Biochemist: The target is a DUF3168 domain-containing protein from Mobiluncus: MFTLEPARETARNLNTIFTRTQTRAIATLDPTEVTPGVHANRVIALVTAPDYTFTGTSVFEAEWEIWLIAPGAQDIETAWETLETTLEVFRQTYQVTQVKSATYQPANGASFPALICSFETVHTTNQ

The starting antibody Fv, numbered sequentially along each chain, is: VH: EVQLVQSGAEVKKPGSSVKVSCKASGGTFLFASISWVRQAPGQGLEWMGGIIIVLDKINYAQKFQGRVTITADESTSTAYMELSSLRSEDTAVYYCARNNRLDFSYFSSWGQGTLVTVSS VL: NFMLTQPHSVSESPGKTVTISCTRSSGFIGKRNIYWYQQRPGSAPTTVIYRNNERPSGVPDRFSGSIDSSSNSASLTISGLKTEDEADYYCQSYDLIRKSAVFGGGTKLTVL

Predicted starting complex, target first:
Amino acid sequence: MFTLEPARETARNLNTIFTRTQTRAIATLDPTEVTPGVHANRVIALVTAPDYTFTGTSVFEAEWEIWLIAPGAQDIETAWETLETTLEVFRQTYQVTQVKSATYQPANGASFPALICSFETVHTTNQ
Amino acid sequence: EVQLVQSGAEVKKPGSSVKVSCKASGGTFLFASISWVRQAPGQGLEWMGGIIIVLDKINYAQKFQGRVTITADESTSTAYMELSSLRSEDTAVYYCARNNRLDFSYFSSWGQGTLVTVSS
Amino acid sequence: NFMLTQPHSVSESPGKTVTISCTRSSGFIGKRNIYWYQQRPGSAPTTVIYRNNERPSGVPDRFSGSIDSSSNSASLTISGLKTEDEADYYCQSYDLIRKSAVFGGGTKLTVL
Repeated sequence: MFTLEPARETARNLNTIFTRTQTRAIATLDPTEVTPGVHANRVIALVTAPDYTFTGTSVFEAEWEIWLIAPGAQDIETAWETLETTLEVFRQTYQVTQVKSATYQPANGASFPALICSFETVHTTNQ
Repeated sequence: EVQLVQSGAEVKKPGSSVKVSCKASGGTFLFASISWVRQAPGQGLEWMGGIIIVLDKINYAQKFQGRVTITADESTSTAYMELSSLRSEDTAVYYCARNNRLDFSYFSSWGQGTLVTVSS
Repeated sequence: NFMLTQPHSVSESPGKTVTISCTRSSGFIGKRNIYWYQQRPGSAPTTVIYRNNERPSGVPDRFSGSIDSSSNSASLTISGLKTEDEADYYCQSYDLIRKSAVFGGGTKLTVL
């Protein structure tokens, strides 16, 4: 289980950052939390499983994609501003290499505007 | 531009404590990780520990565990390092250094250094 | 844990090229970024090489950094040496397990 604890740590750190900056966002690994969170007028930072590459026997680079998912805003300009405001907080501490616009589609219900934010981290398989 | 300004030089007796301050300006203090690095006369750089401000997470080098206390005050944008039970071997210049990441992997800005002299 | 070993001192004449090595004692040198700092007497360190081979703004292009996997070392190369380059140089890496910075022992560069 090489990336699960790094993913949990990323979500915990993001939640601390969002709390400390008074940003209306919550980070989670659980996609079932997306719809309730956006309905509570929060951005959801969905941490997904990364791609990873071993660069040594017990060292790997993880390539993360974090989905920033907007509340069901009534207009696109409001959703766009909310996403970019949250992205700026995220960029203060993570070196984001790419941002892609996207639409998040839960299993049931409406889709939400989103930004997919990419960054890389380095980890060891040993603790 | 980030600037780190440290408190002035100190002369201490063995067995006492010293507390060095590091005031940051420029940049956002909340997103800083502040480390303390010392340099004994004629010696190299030695990492002592650091604090990740936004996370309130502190890590100490094993050599200093139990003698060093690192704190920060967000309202004044100031980090502190306190070293207790001073010995002559603790005579050194003490630097604070900043990283803009949530770790202590790199130091983009350094304070001017604070000379602490421990003598009887 | 690992150590970074540097030569204690190097010297060379103005206009020549010097290379300062930084050898990692265990584990692969390329597992982590290597940073290089210059420290002039009485001054705080300043970065001359960022992430193995990048120069920060304001650092002359005669400073370069490289990684050599076969010798498990990083190198700082200074070409066209000037008397102002006389300083102490430190390599630095990061111990992910201990979450601590690791400095090399430092190299005193003398320009004669």

Structural biologist: Every structure and binding outcome here is a computed prediction, not a measurement.

Biochemist: In the model, do heavy-chain p.Leu30Trp and p.Leu55Asn with light-chain p.Ile97Tyr tighten or loosen the complex?

Structural biologist: They loosen the modelled complex greatly. Originally, heavy-chain Leu30 rests against target Arg20, heavy-chain Leu55 covers target Asn13 and Thr16, and light-chain Ile97 grazes target Thr124. The variant has no reliable pose, so crowding and lost hydrophobic contact are only possible explanations.

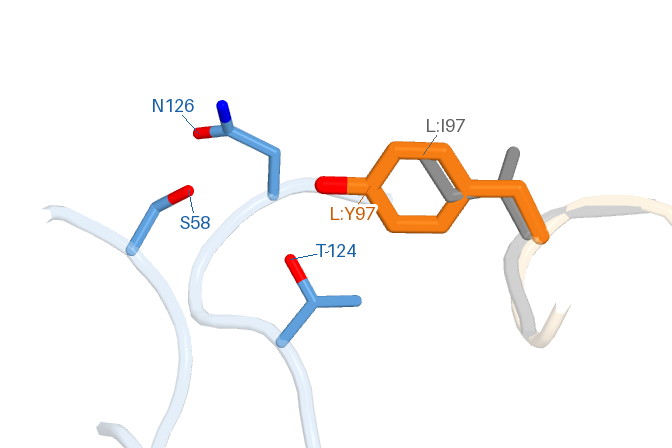
Light-chain p.Ile97Tyr overlaid on the earlier pose, with the old side chain gray, the new orange, and target Ser58, Thr124 and Asn126 blue. In every panel, a dashed line is a polar contact in that particular model; the description keeps to bonds found in a majority of the models.

Biochemist: Is binding preserved, improved or reduced following heavy-chain p.Phe31Asn and p.Ile53Glu with light-chain p.Leu96Glu and p.Ile97Tyr?

Structural biologist: Predicted binding is sharply reduced, with no dependable placement. In the baseline, still the starting design, heavy-chain Phe31 lies against target Thr21, Gln92 and Thr93, and light-chain Leu96 against target Val122. Polar replacements probably suit those patches poorly.

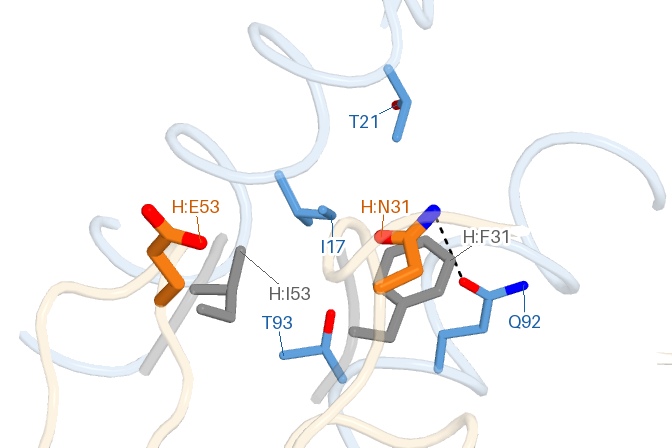
Heavy-chain p.Phe31Asn and p.Ile53Glu with target Ile17, Thr21, Gln92 and Thr93.

Biochemist: True or false: heavy-chain p.Phe31Tyr, p.Val54Leu and p.Arg101Leu with light-chain p.Leu96Asp would cost binding.

Structural biologist: True, much of the predicted binding is lost. Baseline heavy-chain Val54 fits against target Ile17 and Arg20, and heavy-chain Arg101 hydrogen-bonds to target Gln95. With four interface residues altered and no trustworthy pose, the blame can't be divided.

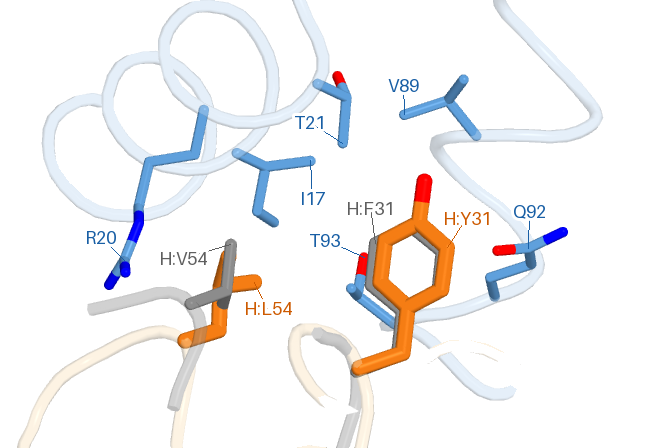
Heavy-chain p.Phe31Tyr and p.Val54Leu with target Ile17, Arg20, Thr21 and Thr93.

Biochemist: What's the outcome of heavy-chain p.Phe31Leu and p.Leu102Ile with light-chain p.Phe28Ser and p.Lys31Ser?

Structural biologist: No meaningful predicted shift, so the baseline stays. Heavy-chain Leu31 keeps target Gln92 and Thr93 but loses Thr21, while heavy-chain Ile102 meets target Thr93 and Tyr94 as leucine does. Both remain hydrophobic, and the light-chain positions have little contact to lose.

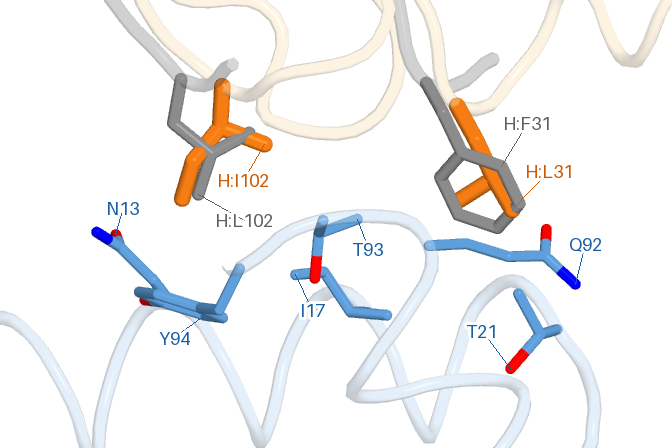
Heavy-chain p.Phe31Leu and p.Leu102Ile with target Thr21, Gln92, Thr93 and Tyr94.

Biochemist: Would adopting heavy-chain p.Arg101Tyr and p.Leu102Ile improve our hit?

Structural biologist: Yes, a predicted improvement, and both carry forward. In heavy-chain CDR3, Tyr101 trades arginine's hydrogen bond to target Gln95 for packing across Thr93, Tyr94 and Gln95. Heavy-chain Ile102 adds a backbone-to-backbone hydrogen bond with target Thr93. The broad ring may help seat the loop, though neither change is isolated.

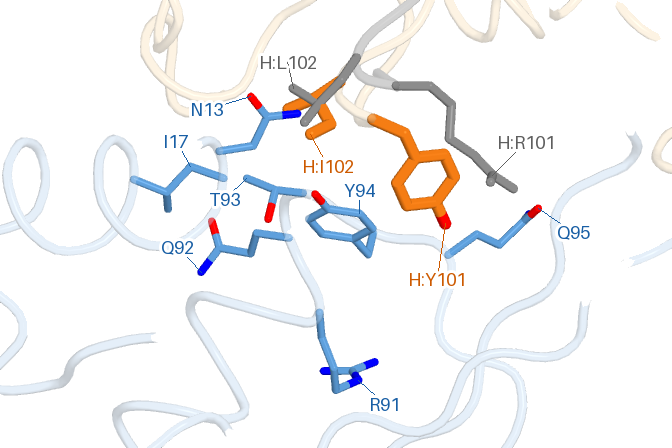
Heavy-chain p.Arg101Tyr and p.Leu102Ile with target Thr93, Tyr94 and Gln95.

Biochemist: Do heavy-chain p.Tyr101Lys and light-chain p.Lys31Arg and p.Asn33Pro tighten or loosen that complex?

Structural biologist: They loosen it in the model. Heavy-chain Lys101 retains only target Tyr94, suggesting that a flexible side chain can't cover the ring's footprint. Light-chain position 31 also loses its backbone hydrogen bond to target Glu61, and light-chain Pro33 makes no lasting contact.

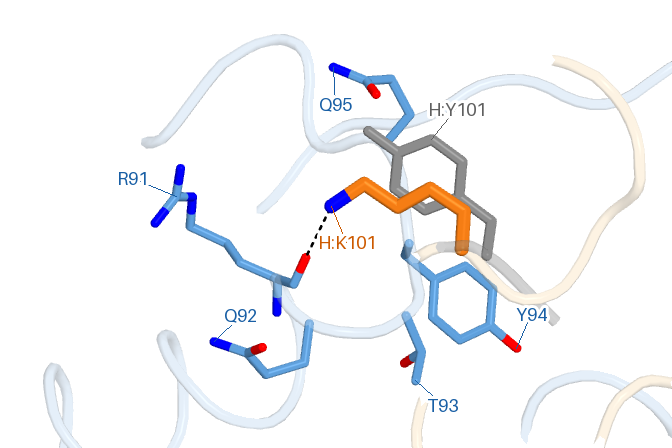
Heavy-chain p.Tyr101Lys with target Thr93, Tyr94 and Gln95.

Biochemist: Is binding preserved, improved or reduced following heavy-chain p.Phe31Leu and p.Asp56Glu with light-chain p.Leu96Val?

Structural biologist: Improved, by prediction, and all three join the baseline. Heavy-chain Glu56 forms a salt bridge to target Arg20 that aspartate lacks, plausibly through its extra reach. Heavy-chain Leu31 keeps phenylalanine's partners, and light-chain Val96 holds target Val122 while exchanging His123 for hydrophobic Val59. Any of these could contribute, despite lost polar links to target Glu9 and Asn13.

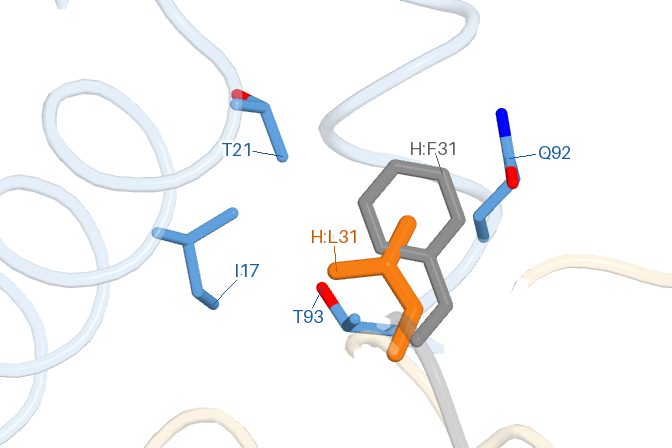
Heavy-chain p.Phe31Leu with target Ile17, Thr21, Gln92 and Thr93.

Biochemist: True or false: heavy-chain p.Leu31Asp with light-chain p.Lys31Arg would cost binding.

Structural biologist: True, the predicted loss is large. Heavy-chain Asp31 keeps target Gln92 but loses Thr21 and Thr93, whose methyl groups probably prefer leucine to a carboxylate. Light-chain Arg31 moves a salt bridge from target Glu63 to Glu61, while light-chain Phe28 loses its packing, so either chain may contribute.

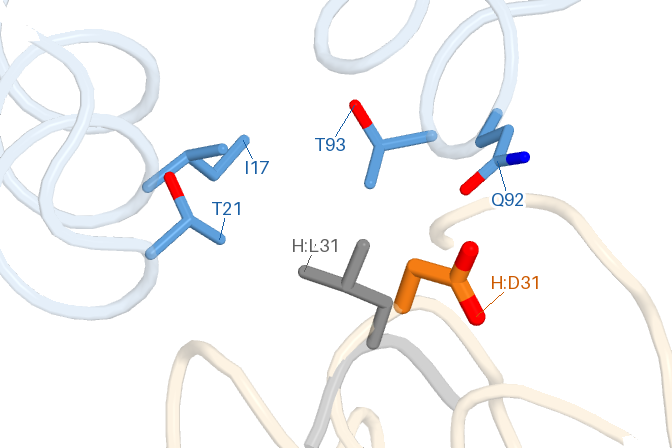
Heavy-chain p.Leu31Asp with target Thr21, Gln92 and Thr93.

Biochemist: What's the outcome of heavy-chain p.Leu31Val, p.Leu55Tyr and p.Asn100Ser with light-chain p.Phe28Leu?

Structural biologist: A large reduction in computed binding. Heavy-chain Val31 also loses target Thr21 and Thr93, perhaps being too short. Heavy-chain Tyr55 keeps leucine's partners and Ser100 remains marginal, but nearby Ile102 loses its backbone bond to target Thr93. Light-chain Leu28 gives up target Thr55 and Gly56.

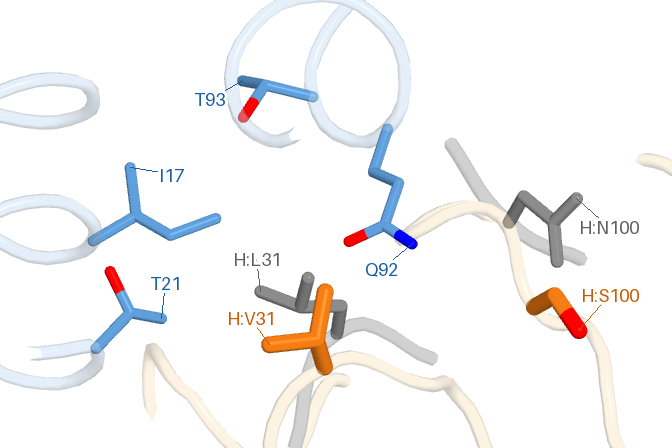
Heavy-chain p.Leu31Val and p.Asn100Ser with target Thr21, Gln92 and Thr93.

Biochemist: Would adopting light-chain p.Phe28Asp, p.Gly30Ser, p.Arg51Leu and p.Ile97Val improve our hit?

Structural biologist: No, a predicted setback. Light-chain Asp28 lacks the ring's contact with target Thr55 and Gly56, and light-chain Leu51 can't supply arginine's hydrogen bond to target Gln95. Light-chain Val97 still meets target Thr124, making it a less likely cause.

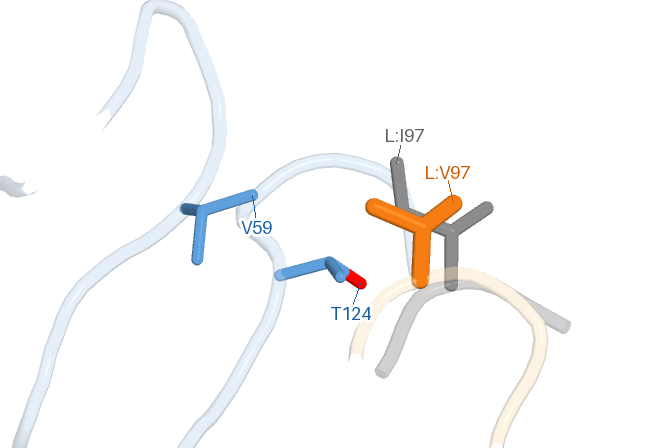
Light-chain p.Ile97Val with target Val59 and Thr124.

Biochemist: Do heavy-chain p.Tyr101Val and light-chain p.Lys31Leu tighten or loosen the complex?

Structural biologist: They loosen the modelled complex substantially. The small heavy-chain Val101 reaches only target Thr93, giving up Tyr94 and Gln95. Light-chain Leu31 touches target Thr55 but, being uncharged, forfeits the salt bridge to Glu63. Both losses plausibly matter.

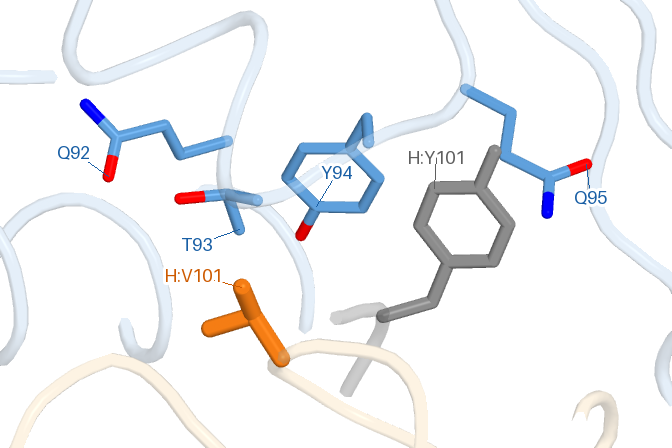
Heavy-chain p.Tyr101Val with target Thr93, Tyr94 and Gln95.

Biochemist: Is binding preserved, improved or reduced following heavy-chain p.Leu30Ile and p.Phe104Leu with light-chain p.Phe28Ser and p.Gly30Thr?

Structural biologist: Reduced, the model predicts. Heavy-chain Ile30 still meets target Arg20, and heavy-chain position 104 has no stable contact either way. Light-chain Ser28 loses target Thr55 and Gly56. That serine also appears in the neutral fourth step, but there the phenylalanine is scarcely engaged, so removing it may cost more now.

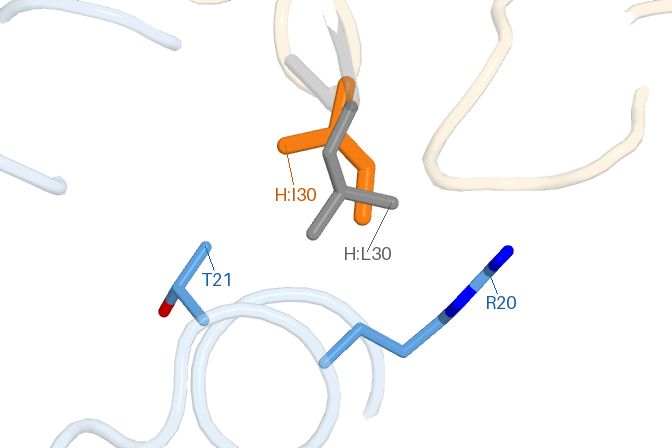
Heavy-chain p.Leu30Ile with target Arg20 and Thr21.

Biochemist: True or false: light-chain p.Gly30Thr, p.Lys31Ser, p.Asn33His and p.Ala101Val would cost binding.

Structural biologist: False; predicted binding rises, and all four enter the baseline. Light-chain Ser31 replaces the salt bridge to target Glu63 with hydrogen bonds to Thr55, while light-chain Arg32 switches from target Glu120 to Glu61 and leans on Val122. A small polar residue may let this loop settle better. The other changed residues make little or no contact, but could shape the loops.

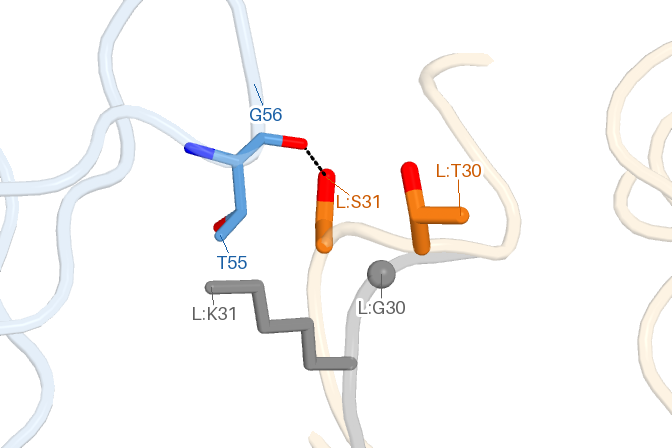
Light-chain p.Lys31Ser and p.Gly30Thr with target Thr55 and Gly56, the old binder overlaid on the new pose.

Biochemist: What's the outcome of heavy-chain p.Leu55Ile and p.Tyr101Trp?

Structural biologist: A reduction in predicted binding. Heavy-chain Ile55 keeps target Asn13 and Thr16, but heavy-chain Trp101 loses target Tyr94, and its neighbor Ile102 trades packing against target Thr93 for Asn13. The larger ring seems to fit less well.

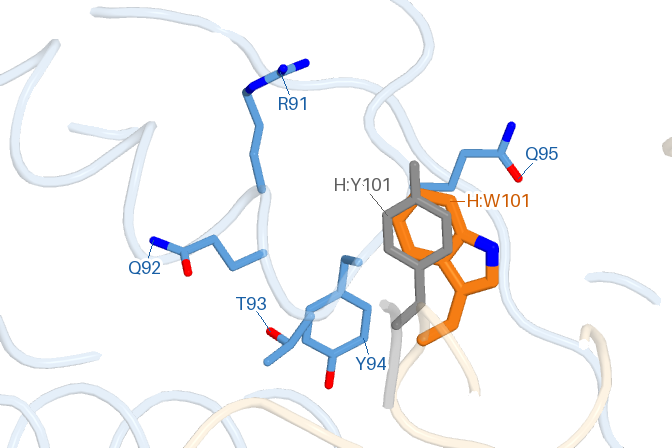
Heavy-chain p.Tyr101Trp with target Thr93, Tyr94 and Gln95.

Biochemist: Would adopting heavy-chain p.Lys57Ile and p.Phe107Leu with light-chain p.Pro56Ala improve our hit?

Structural biologist: No, it's predicted to be a lateral move, and the baseline stays. Heavy-chain Lys57 only brushes target Glu9, and none of the replacements steadily touches the target, which probably explains the indifference.

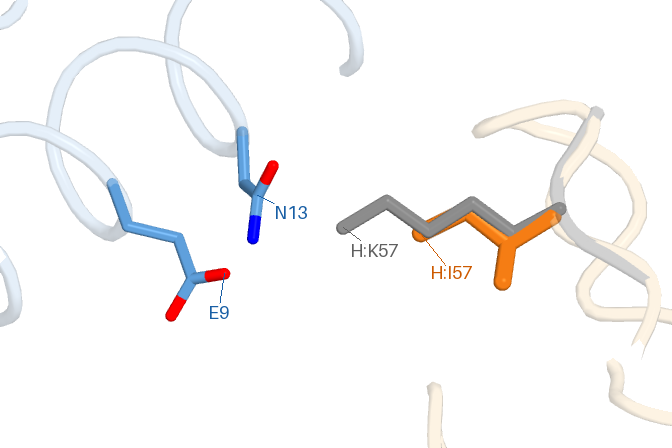
Heavy-chain p.Lys57Ile with target Glu9 and Asn13.

Biochemist: Do heavy-chain p.Tyr101Gln and light-chain p.His33Pro tighten or loosen the complex?

Structural biologist: They loosen the computed complex. Heavy-chain Gln101 keeps target Tyr94 and Gln95 but loses Thr93. Light-chain Ser31 loses its bond to the target Thr55 backbone, and light-chain Arg51 its links to target Gln95 and Glu120. Proline may distort its loop, though the two effects can't be separated.

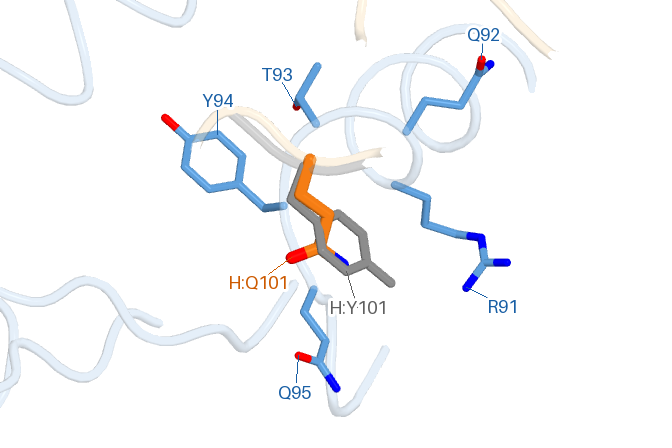
Heavy-chain p.Tyr101Gln with target Thr93, Tyr94 and Gln95.

Biochemist: Which design is best overall?

Structural biologist: The baseline from step thirteen, predicted to bind far better than the start. It carries heavy-chain p.Phe31Leu, p.Asp56Glu, p.Arg101Tyr and p.Leu102Ile, and light-chain p.Gly30Thr, p.Lys31Ser, p.Asn33His, p.Leu96Val and p.Ala101Val.

Its sequence is: VH: EVQLVQSGAEVKKPGSSVKVSCKASGGTFLLASISWVRQAPGQGLEWMGGIIIVLEKINYAQKFQGRVTITADESTSTAYMELSSLRSEDTAVYYCARNNYIDFSYFSSWGQGTLVTVSS VL: NFMLTQPHSVSESPGKTVTISCTRSSGFITSRHIYWYQQRPGSAPTTVIYRNNERPSGVPDRFSGSIDSSSNSASLTISGLKTEDEADYYCQSYDVIRKSVVFGGGTKLTVL

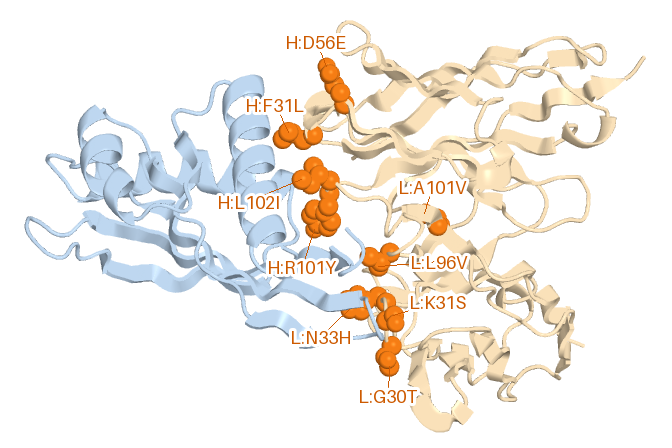
The final complex, target pale blue and binder pale orange, with side chains that differ from the start as orange spheres.

Biochemist: So what does this target want from a binder?

Structural biologist: The predictions favor well-sized packing residues supported by polar links. In the heavy chain, that means Tyr101 and Ile102 along target Thr93 to Gln95, and leucine or phenylalanine at 31 against target Thr21, Gln92 and Thr93. Aliphatic heavy-chain Leu30, Val54 and Leu55 cover the target helix from Asn13 to Arg20, while acidic heavy-chain Glu56 and Glu74 pair with that arginine.

In the light chain, they favor small polar Ser31 beside target Thr55, hydrophobic Val96 and Ile97 over target Val59, and Arg32 and Arg51 facing target Glu61 and Glu120.

They disfavor replacing heavy-chain Tyr101, putting polar or short residues at heavy-chain 31, acids at light-chain 96 or proline at light-chain 33, and removing light-chain Phe28 once it is engaged. Every step combines changes, so each preference remains an inference.